Q: A tryptophan sits among the strands of this site on a Streptomyces histidine kinase/HSP90-like ATPase domain-containing protein.

The target is: MGVGSERDGDAEGRVLARTSHALHGSAGCIAEARRLAAAFLDAARRTYDVMVSAQVKDLTLLIVSELVTNAYKYAPGPMLMNLCITRHMVEISVWDSDSTLPTTHRADPGRVGQHGLEIVTRIARSFGVQRELVGKRITASLPLNGIPAQRLCP

The starting minibinder is: SEEIEREIKYLKSQLKFVNREISDLENNPDPAEAEVQRMVIELLKKNKKLIKERIKELEEKLKSQ

How do they meet?

A: Every structure and outcome here is computed, with nothing measured. The binder's helix 1 lies across target Arg18, Leu80, Asn82 and Arg137. Helix 2 runs from target Ala22 and Pro78 over that tryptophan, Trp95, to Leu133 and Val134. Each step is compared with the parent sequence, the best design so far.

Q: What do R20F and E21S do in helix 1?

A: Predicted binding is stronger, and both are kept. Binder Arg20 puts a positive charge near target Arg18, whereas Phe20 rests against Arg18 and Thr19 without repulsion. Binder Ser21 gives up glutamate's contact with target Leu80 and salt bridge to Arg137, but still hydrogen-bonds to Asn82. Binder Asp24 gains a hydrogen bond to the target's Ser20 backbone. Neither replacement can be credited alone.

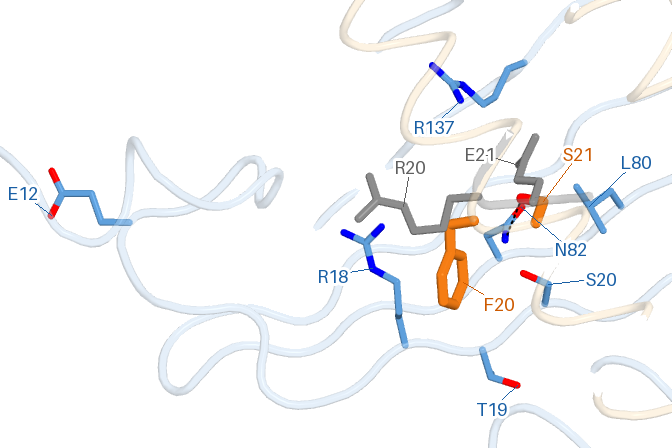
R20F and E21S near target Arg18, Thr19, Asn82 and Arg137, with old side chains gray, new ones orange and target residues blue. Dashes in these pictures mark polar contacts in a single prediction; the description keeps to bonds found in a majority of the models.

Q: And N47F, in helix 2?

A: It is predicted to be very damaging, leaving no reliable pose. Binder Asn47 hydrogen-bonds to target Glu132 and the Val134 backbone. A bulky phenyl ring can make neither bond, which probably contributes.

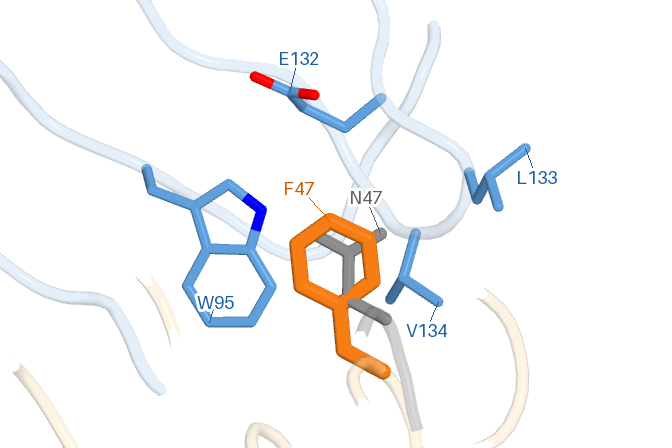
N47F beside target Trp95, Glu132 and Val134.

Q: How about F17E, in helix 1?

A: This replacement is predicted to be advantageous and joins the parent sequence. Binder Phe17 lies against target Asn82 and Arg137; Glu17 instead forms a salt bridge with target Arg18. Pairing that charge appears to be worth more than the ring's packing.

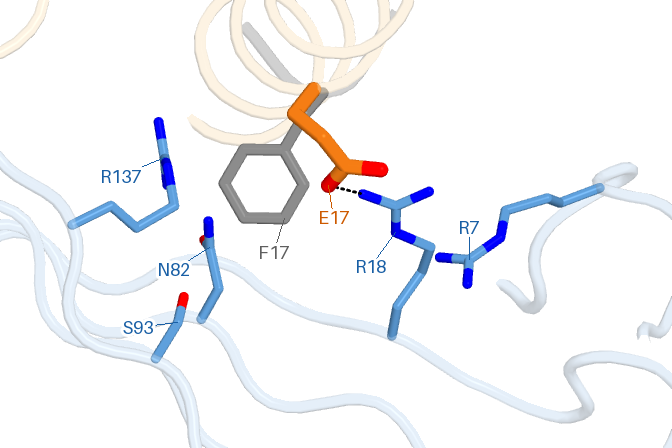
F17E among target Arg18, Asn82 and Arg137.

Q: What comes of L50F, in helix 2?

A: It gives a far poorer predicted binder. Either side chain touches target Leu133, but contacts shift elsewhere: binder Gln14 leaves target Glu132, and binder Val40 trades target Pro78 for Trp95. The ring may nudge the binder, though the contacts hardly explain so large a drop.

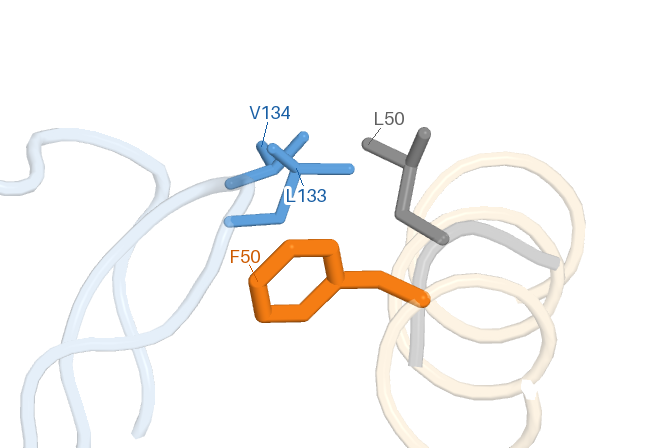
L50F beside target Leu133 and Val134.

Q: Suppose F20D, Q37E, L43Y and L50W come together?

A: Predicted binding is much weaker, with no dependable placement. In the parent sequence, these positions touch target Arg18 and Thr19, Ala22, Trp95, and Leu133, respectively. Adding charges and large rings may disrupt that packing, but the blame cannot be divided.

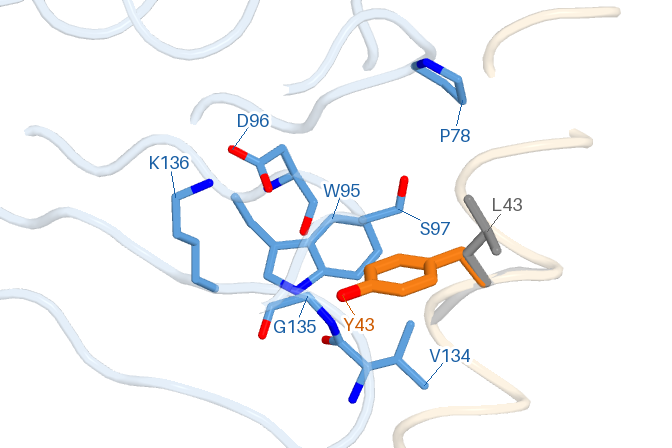
L43Y near target Trp95 and Val134, with the variant laid onto the earlier design's pose.

Q: What about Q14F, E17D, F20L and K46M?

A: The set is predicted to be very harmful, and its pose is uncertain. Beforehand, binder Gln14 touches target Glu132, binder Glu17 and Phe20 engage target Arg18, and binder Lys46 leans on target Val134. With no trustworthy new contacts, the cause stays open.

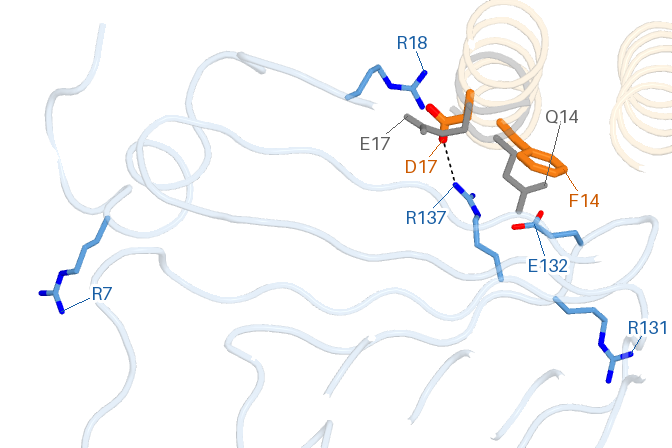
Q14F and E17D near target Arg18, Glu132 and Arg137.

Q: How does the step with S21M, V40M, L43M and L50V fare?

A: It is far inferior by the score, and no convincing complex emerges. Methionine cannot reproduce binder Ser21's hydrogen bonds to target Ser20 and Asn82. The other replacements reshape side chains covering target Ala22, Pro78, Leu80, Trp95 and Leu133, so poor fit could also contribute.

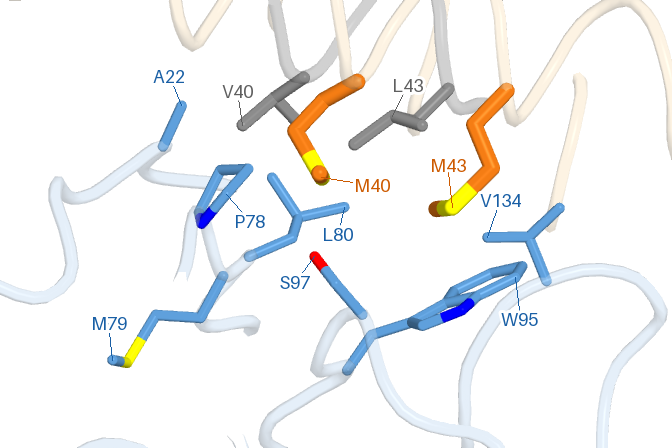
V40M and L43M near target Ala22, Pro78, Leu80 and Trp95.

Q: And Y10W, Q14L, E17D and F20N, all in helix 1?

A: This is a much poorer predicted binder, without a settled pose. The original side chains meet target Gln130, Glu132, Arg18 and Thr19. Size and polarity change along that whole stretch, so no single culprit stands out.

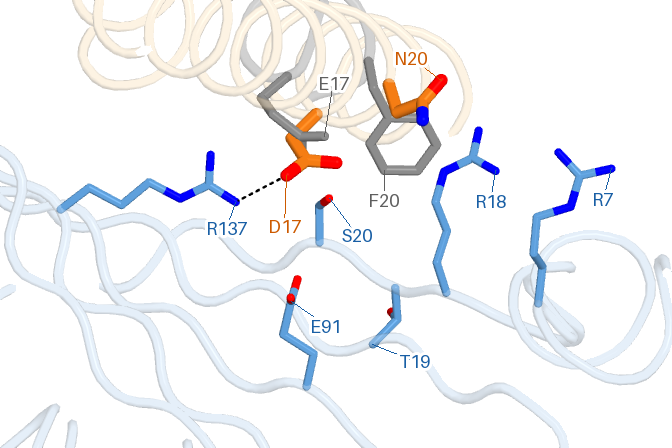
F20N and E17D near target Arg18, Thr19 and Ser20.

Q: What happens with S13N and N47A?

A: Predicted binding is weaker. Binder position 13, in helix 1, has no steady target contact either way. Binder Ala47 touches target Trp95 and Val134 but lacks asparagine's hydrogen bonds. Taken with N47F, this suggests those bonds matter, although S13N is not ruled out.

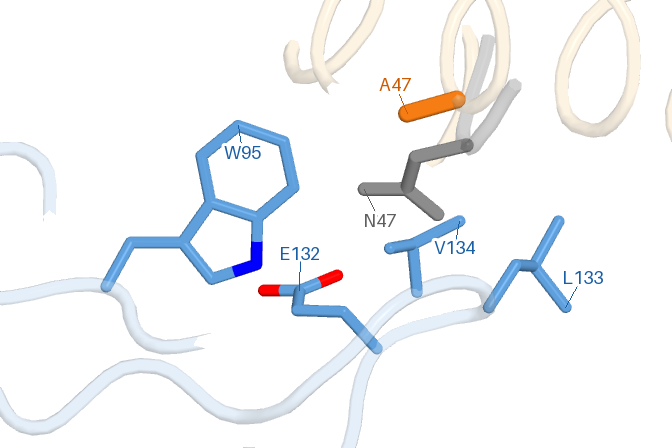
N47A beside target Trp95, Glu132 and Val134.

Q: What does Q14R do alone?

A: It is predicted to be tolerated, ranking about level, so the parent sequence stays. Binder Arg14 turns a simple contact with target Glu132 into a salt bridge, but also lies against the positive target Arg137. Attraction and repulsion may cancel. Meanwhile, binder Tyr10 leaves target Gln130 and hydrogen-bonds to Arg137.

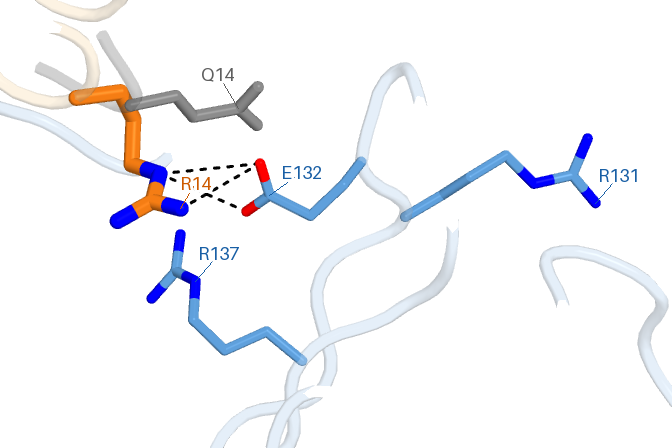
Q14R near target Glu132 and Arg137.

Q: How about E17D, M39F, L44V and K46Q?

A: Together they are predicted to be severely damaging, and the binder cannot be placed reliably. In the parent sequence, Met39 covers target Pro78, Leu44 target Leu80 and Trp95, and Lys46 target Val134. Disturbed helix 2 packing is plausible, but this step cannot separate it from shortening the acid paired with target Arg18.

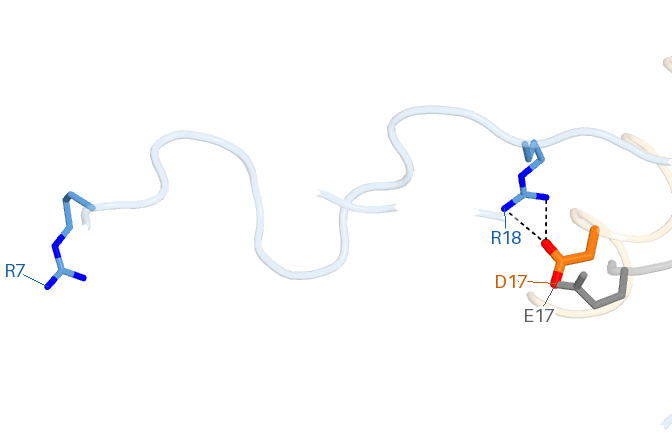
E17D near target Arg7 and Arg18.

Q: And L43Q, in the middle of helix 2?

A: Predicted binding is far weaker, with no credible pose. Binder Leu43 sits against target Trp95. Glutamine is similar in size but polar, so the likely lesson is that the indole ring favors a nonpolar partner.

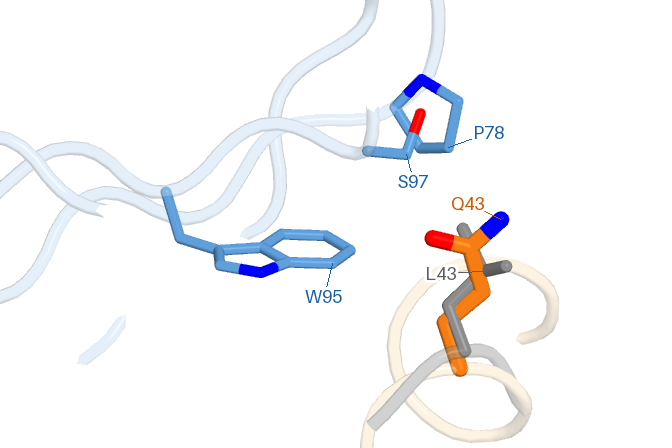
L43Q beside target Pro78, Trp95 and Ser97.

Q: What follows from F20D, S21L, L44H and K46F?

A: The variant is greatly inferior by the score, and its position is unresolved. The binder loses the ring lying on target Arg18 and the hydroxyl bonded to Ser20 and Asn82. Its partner for target Leu80 and Trp95 turns more polar, and one for Val134 bulkier. Any of these could matter.

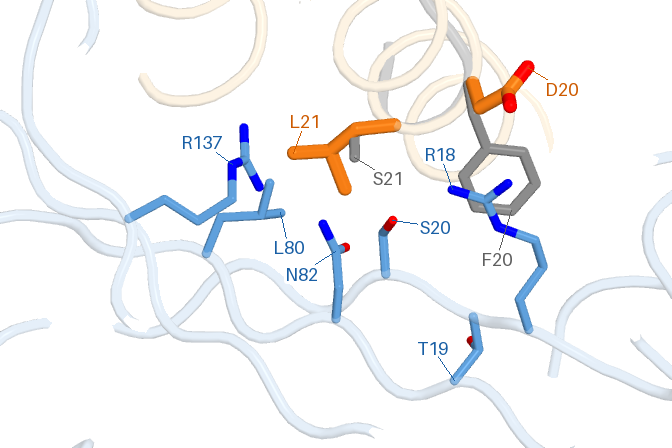
F20D and S21L near target Arg18, Ser20 and Asn82, with the variant laid onto the earlier design's pose.

Q: What about Q37I, early in helix 2?

A: It is predicted to be harmful. Binder Gln37 rests on target Ala22, which isoleucine only grazes. Binder Val36 and Val40 also lose target Pro78, and binder Phe20 loses target Thr19. The shorter, branched side chain may seat the helix less well.

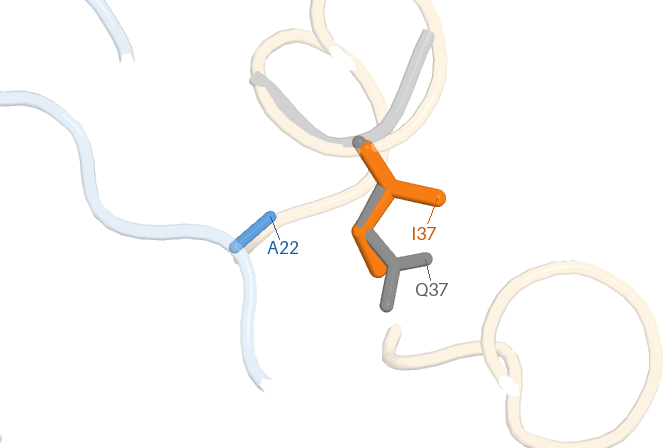
Q37I beside target Ala22.

Q: How do D24S and L50M turn out?

A: They make a much poorer predicted binder. In helix 1, Ser24 scarcely reaches target Ser20, and the hydrogen bonds to that residue from binder positions 24 and 21 disappear. Binder Met50 still touches target Leu133, but so does phenylalanine in L50F, so either replacement could be responsible.

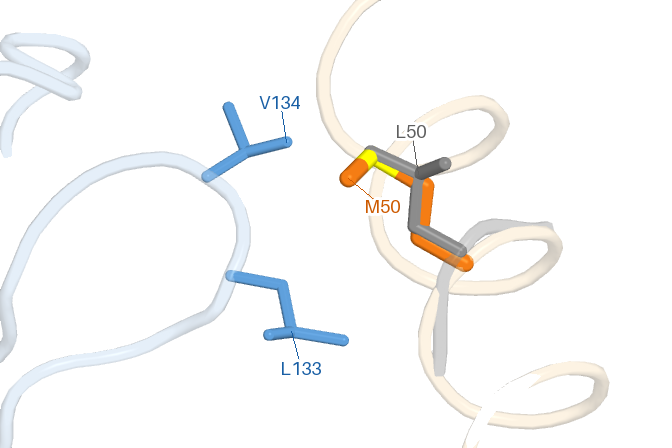
L50M beside target Leu133 and Val134.

Q: And E5K, Q14R, E17D and D24T, in helix 1?

A: The combination is predicted to be helpful and is carried forward. Binder Arg14 forms a salt bridge with target Glu132 while close to Arg137, which gains a hydrogen bond from binder Tyr10. Binder Asp17 preserves the salt bridge with target Arg18. Binder Thr24 touches target Ser20 without aspartate's backbone hydrogen bond, and binder position 5 has no steady contact before or after. Since Q14R alone changes little, the contacts do not single out a source for the gain.

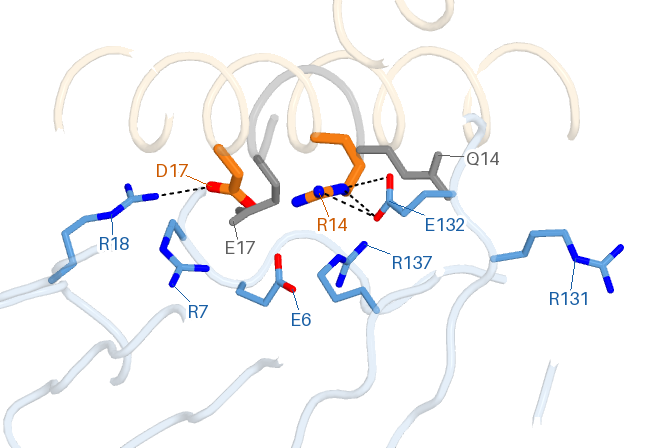
Q14R and E17D near target Arg18, Glu132 and Arg137.

Q: Which design is best overall?

A: That one, a far better predicted binder than the start, carrying E5K, Q14R, F17D, R20F, E21S and D24T.

Its sequence is: SEEIKREIKYLKSRLKDVNFSISTLENNPDPAEAEVQRMVIELLKKNKKLIKERIKELEEKLKSQ

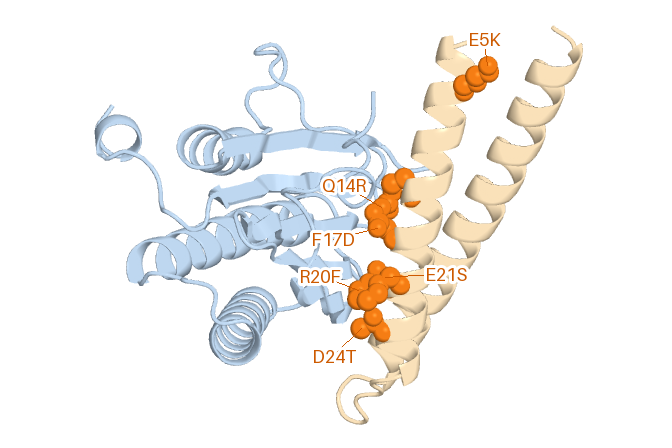
The whole final complex, with the target pale blue, the binder pale orange and side chains that differ from the start as orange spheres.

Q: So what does this target want from a binder?

A: On helix 1, the predictions favor an acid at position 17 to pair with target Arg18. They also favor, as a pair, binder Phe20 against target Arg18 and Thr19 and a small hydrogen-bonding Ser21 beside target Ser20 and Asn82. Binder Arg14 and Thr24 fit, with a benefit seen only in combination.

On helix 2, they favor a nonpolar Leu43 on target Trp95, a hydrogen-bonding Asn47 at target Glu132 and the Val134 backbone, Leu50 on target Leu133, and Gln37 on target Ala22. Binder Val36, Met39, Val40 and Leu44 complete the nonpolar face, though none is changed alone. The predictions argue against a polar amide at binder position 43, phenylalanine at 47 or 50, isoleucine at 37, and reshaping several helix 2 packing residues at once.